Substitutions in a nanobody against a UspA family protein

The target is a nucleotide-binding universal stress protein of the UspA family, from Actinomycetes.

Target sequence: MSVVVGYVPDATGLLAVRQAAQEATWRGTDVVIVNVIGASGYTTPTAADEQHMDSVAALLADGGVAHTVRTVGAEEGVRPAEAILQIADEVSADLIVVGIKRRSAVAKAVLGSTAQRVLTGAVCPVLAVRSDD

Starting nanobody: QVQLQESGGGLVQPGGSLRLSCAASGFNFDEYFISWVRQAPGEGREWVSSIILIAGFTYYADSVKGRFTIARDNVKNTLYLLMDSLKSDDTAVYYCARSLTFSSGLEYDYWGQGTQVTVSS

The two are predicted to dock like this:
Amino acid sequence: MSVVVGYVPDATGLLAVRQAAQEATWRGTDVVIVNVIGASGYTTPTAADEQHMDSVAALLADGGVAHTVRTVGAEEGVRPAEAILQIADEVSADLIVVGIKRRSAVAKAVLGSTAQRVLTGAVCPVLAVRSDD
Amino acid sequence: QVQLQESGGGLVQPGGSLRLSCAASGFNFDEYFISWVRQAPGEGREWVSSIILIAGFTYYADSVKGRFTIARDNVKNTLYLLMDSLKSDDTAVYYCARSLTFSSGLEYDYWGQGTQVTVSS
């Protein structure tokens, strides 16, 4: 059984991976990172993109956490939430971790469509991670 | 009123050093990628370095690794680019730019006005 994290390359995604590593440590499990590439276009990975993914891996390595990266692109026609939920089912996830954004002008969390779909479709607990101000 | 203001550019000899500053205001500094981008005369813009403060990661283009260091001032909303072992092809206008997501493809939502660095004998 695994902790599954939905990843985007922003501050909340990095914090979500960090939290997923901690949860996996407490549970004695691995982490599955679902990396969903934007659906509107194809881009060729650059050396900088590889460097960024190395930072994601480093968050898990710091905790001694085994991990797998599952990348889903526009070619597969799968929406981010569906990919997260499908992979969580495949690995019998104990927990799904997702990031959410706190709006700076109003101290409230805003759920994007992916987070809303994950919350309503998940059969395991979902942990939402937001950045502090 | 997001503001990014670069400073610290100037004329320096090859092998010299400079420290650039990016003073930021009007937003939560920790939640964004802040990047240094440069533009040499007659050239396109080239990504140099990025930092994401909330997670503590730094990123460098291959052309500057080992020579440049991006760092923060712990007290101020200010980032530095420490440039050592400068070469003539480091001559450019250096911009500080902000993005919500990691981008080496120059997809930034706010840019500073730039500071000129000239490396010449």

The site combines two helical stretches of the target, A11 to R18 and A47 to L59, with loop residues P9, D10 and T46 and the tail from S131 to D133. At the start, the binder's CDR1 reaches the tail and target D10 and H52, CDR2 lies across the helices, and CDR3 meets target P9, T46, A48 and H52. Numbering runs sequentially along each chain, with no antibody scheme.

All structures and changes in binding here are computed, not measured. Each trial alters the current lead, which is initially the starting nanobody, and is compared with it.

1. Q: What does T101G in CDR3 do? A: It is predicted to weaken binding, and the current lead stays. Binder T101 only grazes target P9 and D10, so lost contacts hardly explain the result, and the variant cannot be placed reliably on the target. Glycine may make the loop too flexible.

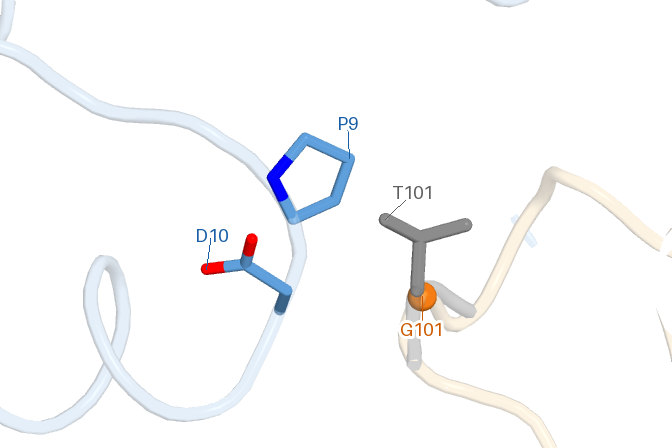
T101G beside target P9 and D10, with the old side chain in gray, the new in orange and target residues in blue. These views use one predicted model apiece and draw its polar contacts as dashes; the text counts only contacts that most of the models share.

2. Q: How does T101N/S104P in CDR3 fare? A: Predicted binding is weaker, so neither substitution is kept. Binder S104 hydrogen-bonds to target T46, whereas proline has no hydroxyl and restricts the backbone. That could be the cost, but there is no dependable model of this complex, and the trial cannot separate the substitutions.

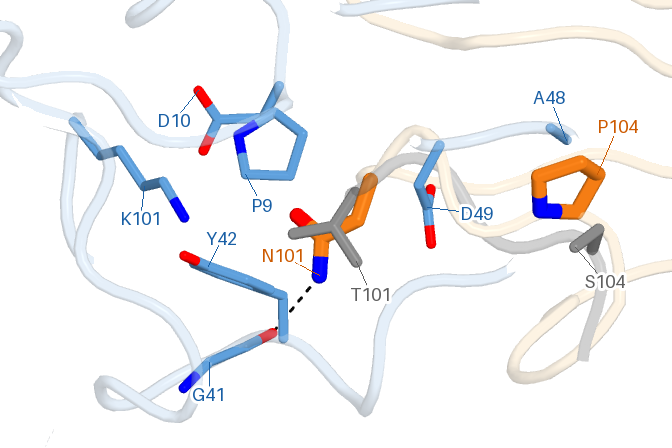
T101N/S104P with nearby target residues, including P9, D10, A48 and D49.

3. Q: What follows from E31Y/F102W, in CDR1 and CDR3? A: The pair is predicted to strengthen binding and becomes the current lead. Where binder E31 hydrogen-bonds to target S131, Y31 lies against A11, S131, D132 and D133 and hydrogen-bonds to D132. It also removes a negative charge beside the acidic tail. Binder W102 keeps the backbone hydrogen bond with target P9 and the packing against A48 and H52, adding D49. Either substitution could be responsible.

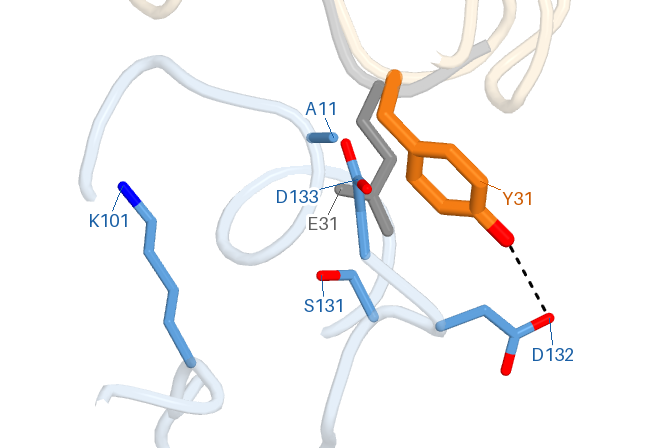
E31Y beside target A11 and the tail residues S131, D132 and D133.

4. Q: What happens with the reversal W102F? A: Predicted binding is about the same, and the current lead keeps W102. Binder F102 gives up target D49 but retains P9, A48 and H52, while binder T101 settles against P9. This variant differs from the start only by E31Y, so that substitution probably supplies most of the preceding gain.

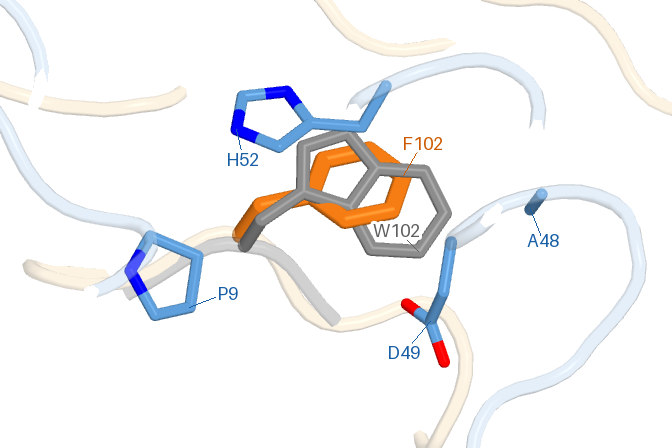
W102F among target P9, A48, D49 and H52.

5. Q: What is the effect of F33R in CDR1? A: It is predicted to weaken binding greatly and is dropped. Binder F33 rests against target H52, and the arginine variant finds no convincing placement. A flexible, charged chain is plausibly a poor replacement for a flat ring against this histidine.

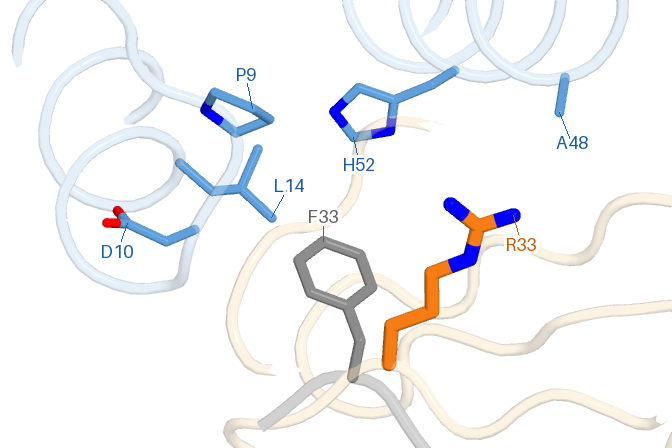
F33R with target P9, D10, L14, A48 and H52.

6. Q: How does F33L/W102L compare? A: Predicted binding is much weaker, and the current lead stands. Both binder rings touch target H52, and with leucines in their place the modelled complex is unreliable. Hydrophobic character alone seems insufficient here, though each position's share of the loss is unclear.

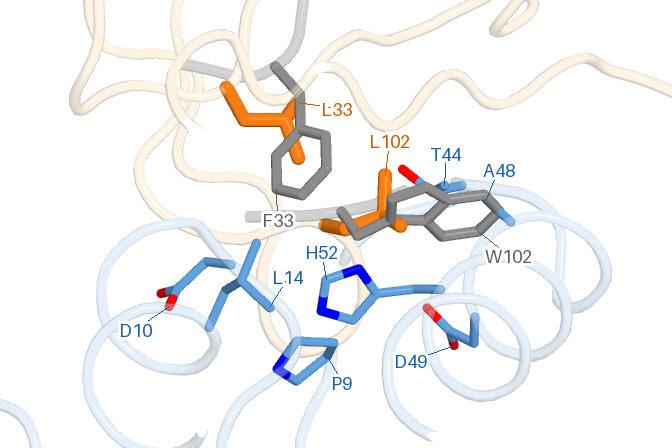
F33L/W102L with target residues including P9, A48, D49 and H52.

7. Q: What does A55F in CDR2 do? A: It is predicted to strengthen binding greatly and joins the current lead. Binder A55 packs against only target L14, while F55 reaches L14, L15, R18 and L59. The ring probably fills a hydrophobic patch formed by the leucines and the arginine's carbon chain. Binder Y59 also gains a hydrogen bond to target S55. These gains apparently outweigh binder I54 losing target A11 and R18, and binder F57 losing target L14.

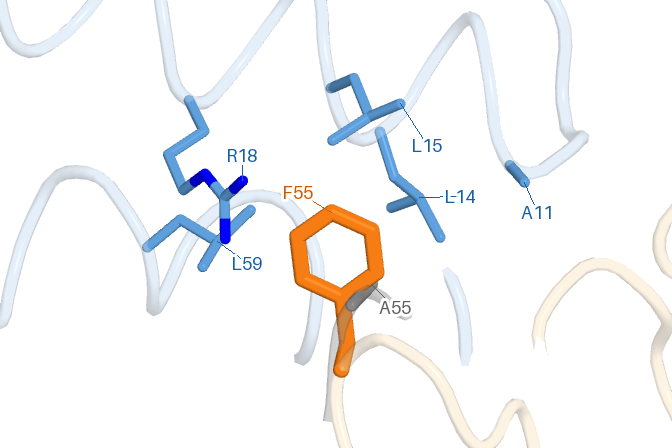
A55F among target A11, L14, L15, R18 and L59.

8. Q: What comes of W102N? A: Predicted binding is far weaker, so W102 stays. In the current lead it has the backbone hydrogen bond with target P9, packs against A48, D49 and H52, and hydrogen-bonds to D49. Binder N102 merely skims this region, and binder Y31 loses target A11. A small polar side chain seems unable to fill the space.

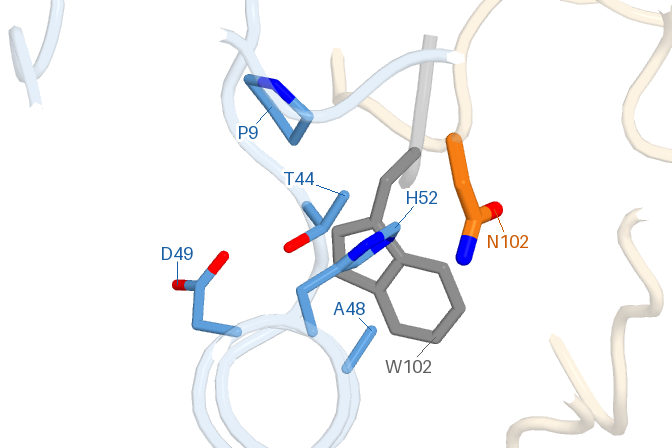
W102N with target P9, T44, A48, D49 and H52.

9. Q: How does F57L in CDR2 fare? A: It is predicted to weaken binding and is set aside. Binder F57 lies against target S55 and L59, whereas L57 only brushes target L14 and S55. Leucine is still hydrophobic, but it probably lacks the reach and broad face to cover this part of the helix.

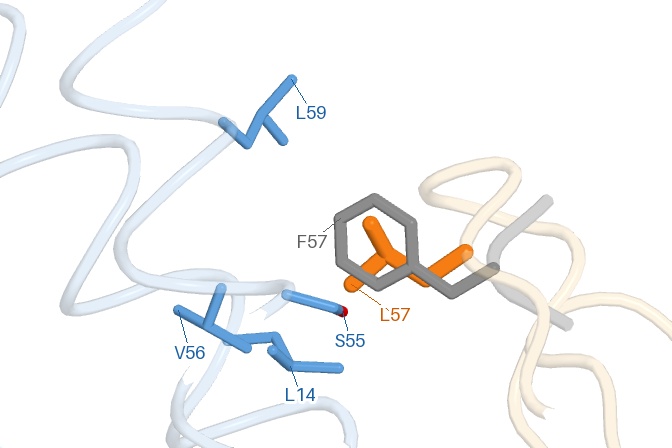
F57L beside target L14, S55, V56 and L59.

10. Q: What is the effect of Y31F? A: Predicted binding is essentially unchanged, and the current lead retains Y31. Both rings pack against target A11, S131 and D133, with phenylalanine also meeting D132. This suggests that the ring does the work and the hydroxyl is dispensable.

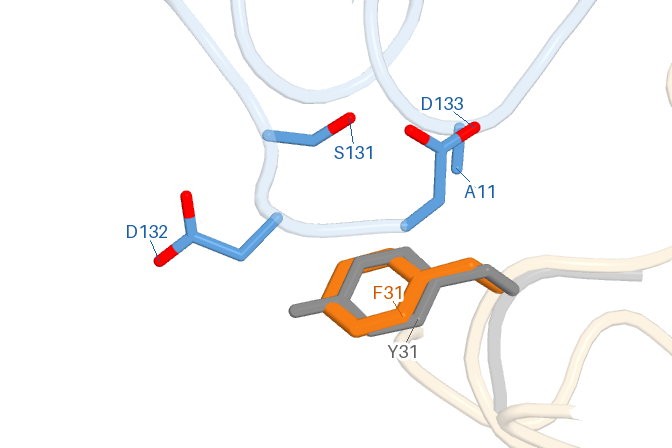
Y31F with target A11, S131, D132 and D133.

11. Q: What happens with L100D/W102P in CDR3? A: Predicted binding is weaker, and neither is carried forward. Binder L100 has only glancing contacts, while D100 forms a salt bridge with target K101. Binder P102 packs against target P9, A48 and H52 but loses the hydrogen bonds to P9 and D49, consistent with proline having no NH to donate. Binder Y59 also loses target S55. The salt bridge apparently cannot offset these losses.

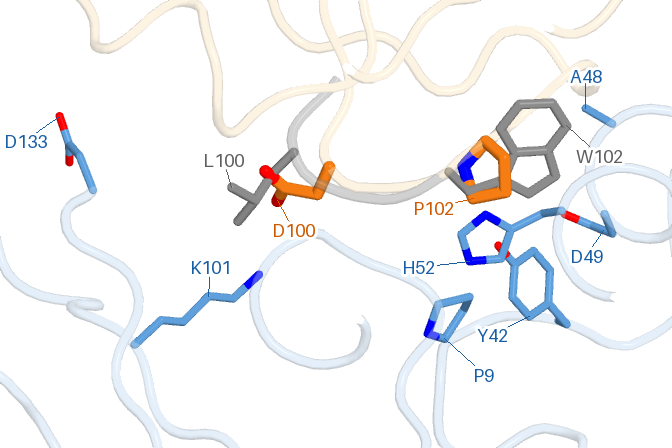
L100D/W102P with target residues including P9, D49, H52 and K101.

12. Q: How does F33M/T101K compare? A: It is predicted to weaken binding sharply, leaving the current lead in place. Binder M33 loses the ring's contact with target H52 and finds no lasting partner, while the new lysine only grazes target P9. The nanobody shifts, with its W102 leaving target A48 to pack against P9 and D10. Losing the ring at 33 is a likely cause, although the lysine may contribute.

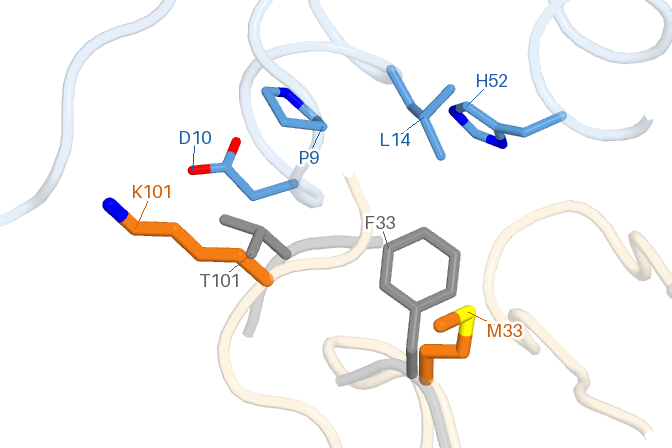
F33M/T101K beside target P9, D10, L14 and H52.

13. Q: What does F55E/Y59R in CDR2 do? A: Predicted binding is much weaker, and the pair is discarded. Binder F55 covers the target's leucine patch, and binder Y59 lies along target Q51, H52 and S55, hydrogen-bonding to H52 and S55. No trustworthy arrangement emerges for the variant. Charged chains probably suit these packed positions poorly, but their separate effects are unknown.

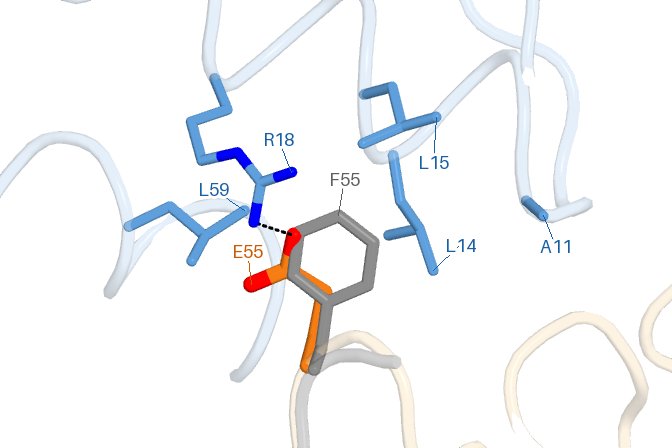
F55E among target A11, L14, L15, R18 and L59.

14. Q: What comes of T101N alone? A: Predicted binding holds about level, and T101 stays. Either side chain makes only light contact with target P9 and D10. This points to S104P as the problem in trial 2, with the caution that the current lead has changed since then.

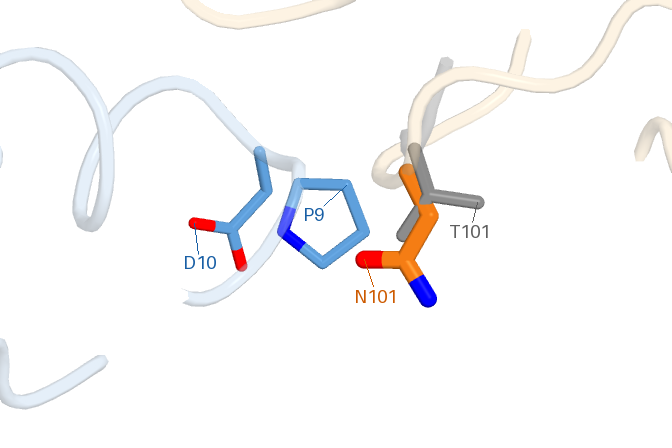
T101N next to target P9 and D10.

15. Q: How does Y31R/F55A fare? A: It is predicted to weaken binding greatly and is not kept. Binder R31 hydrogen-bonds to target S131 and forms a salt bridge with D133, but loses A11. Binder A55 retains target L14 and makes a backbone hydrogen bond to R18, yet no longer packs against L15, R18 or L59. Given trial 7, removing F55 probably explains much of the loss, leaving the arginine's own effect uncertain.

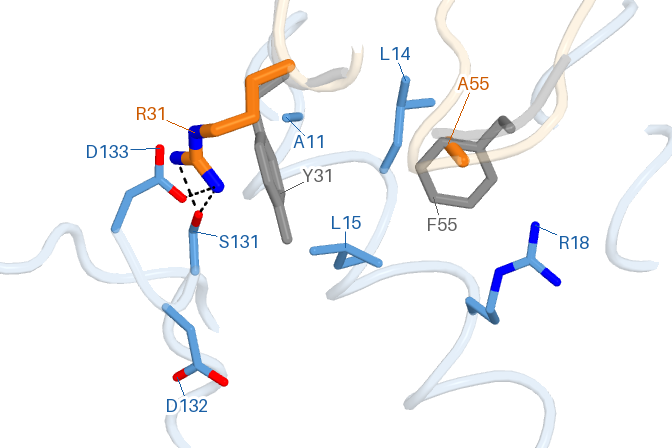
Y31R/F55A with target residues including L14, L15, R18, L59, S131 and D133.

16. Q: What is the effect of F33Y/L100A? A: Predicted binding is stronger, and both substitutions enter the current lead. Binder Y33 keeps a ring against target H52 and adds a hydrogen bond to it, while binder Y59 loses its own bond to that histidine. Binder A100, like L100, scarcely meets the target. The contacts suggest that the new hydroxyl helps, but no variant isolates it.

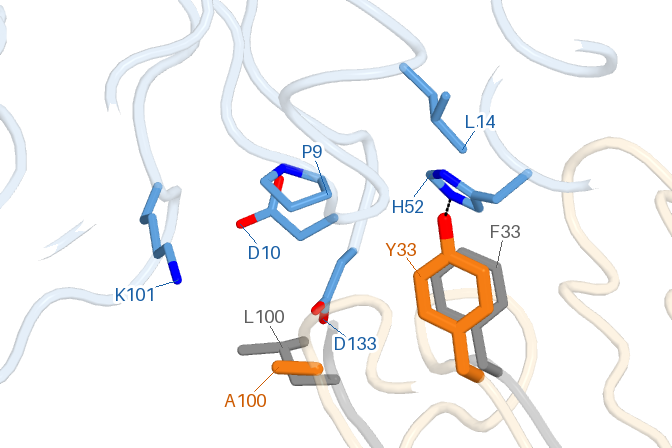
F33Y/L100A with target P9, D10, L14, H52, K101 and D133.

17. Q: What happens with Y31M/W102N? A: Predicted binding is far weaker, so the current lead remains. The binder loses its ring against target A11 and the tail, along with its ring against A48 and H52, and its position on the target becomes uncertain. W102N alone is very costly in trial 8, so little can be concluded about methionine.

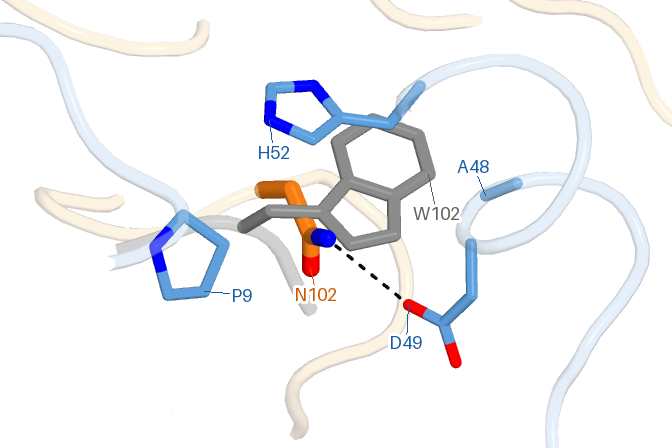
W102N beside target P9, A48, D49 and H52.

18. Q: What does W102L do alone? A: It is predicted to weaken binding, and W102 is retained. Binder L102 preserves the backbone bond with target P9 and the packing against A48 and H52, but the hydrogen bonds from binder W102 and S104 to target D49 disappear. Since phenylalanine does about as well as tryptophan without touching D49 in trial 4, leucine's smaller, nonaromatic surface may matter more than those bonds.

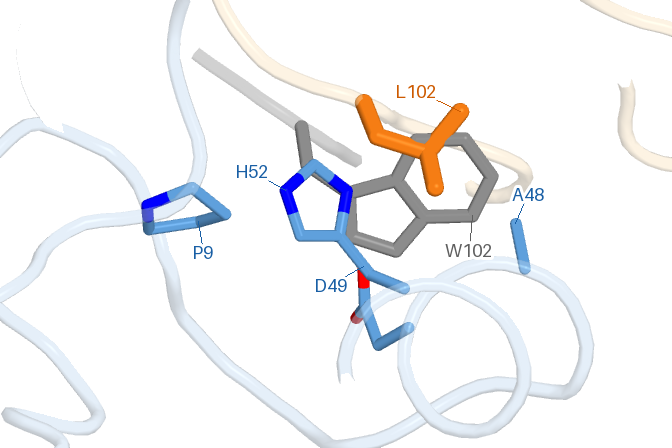
W102L among target P9, A48, D49 and H52.

The best design overall comes from trial 16 and carries E31Y/F33Y/A55F/L100A/F102W. Its predicted binding is much stronger than that of the starting nanobody, and its interface is modelled with confidence.

Final sequence: QVQLQESGGGLVQPGGSLRLSCAASGFNFDYYYISWVRQAPGEGREWVSSIILIFGFTYYADSVKGRFTIARDNVKNTLYLLMDSLKSDDTAVYYCARSATWSSGLEYDYWGQGTQVTVSS

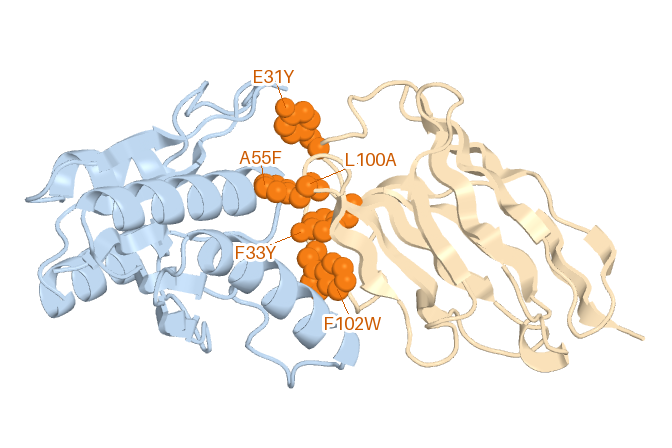
The whole final complex, with the target pale blue, the binder pale orange and side chains that differ from the start as orange spheres.

The predictions favor aromatic side chains across this site. The clearest gain is phenylalanine at binder position 55, covering target L14, L15, R18 and L59. Binder position 31 suits tyrosine or phenylalanine against target A11 and the tail, and position 57 prefers phenylalanine to leucine against target S55 and L59. Around target H52, they favor a ring at binder 33, best as tyrosine alongside A100, and tryptophan or phenylalanine at binder 102, with its backbone bonded to target P9. Binder W47, I52, I54, Y59, Y60 and S104 complete the interface, though none is tested alone.

The predictions disfavor arginine at binder 33, glycine at 101, and asparagine or leucine at 102. Paired substitutions also caution against proline at 102 or 104, leucine or methionine at 33, and charges at 55 and 59. In the variants that gain a salt bridge while losing a well-packed ring, predicted binding is still weaker.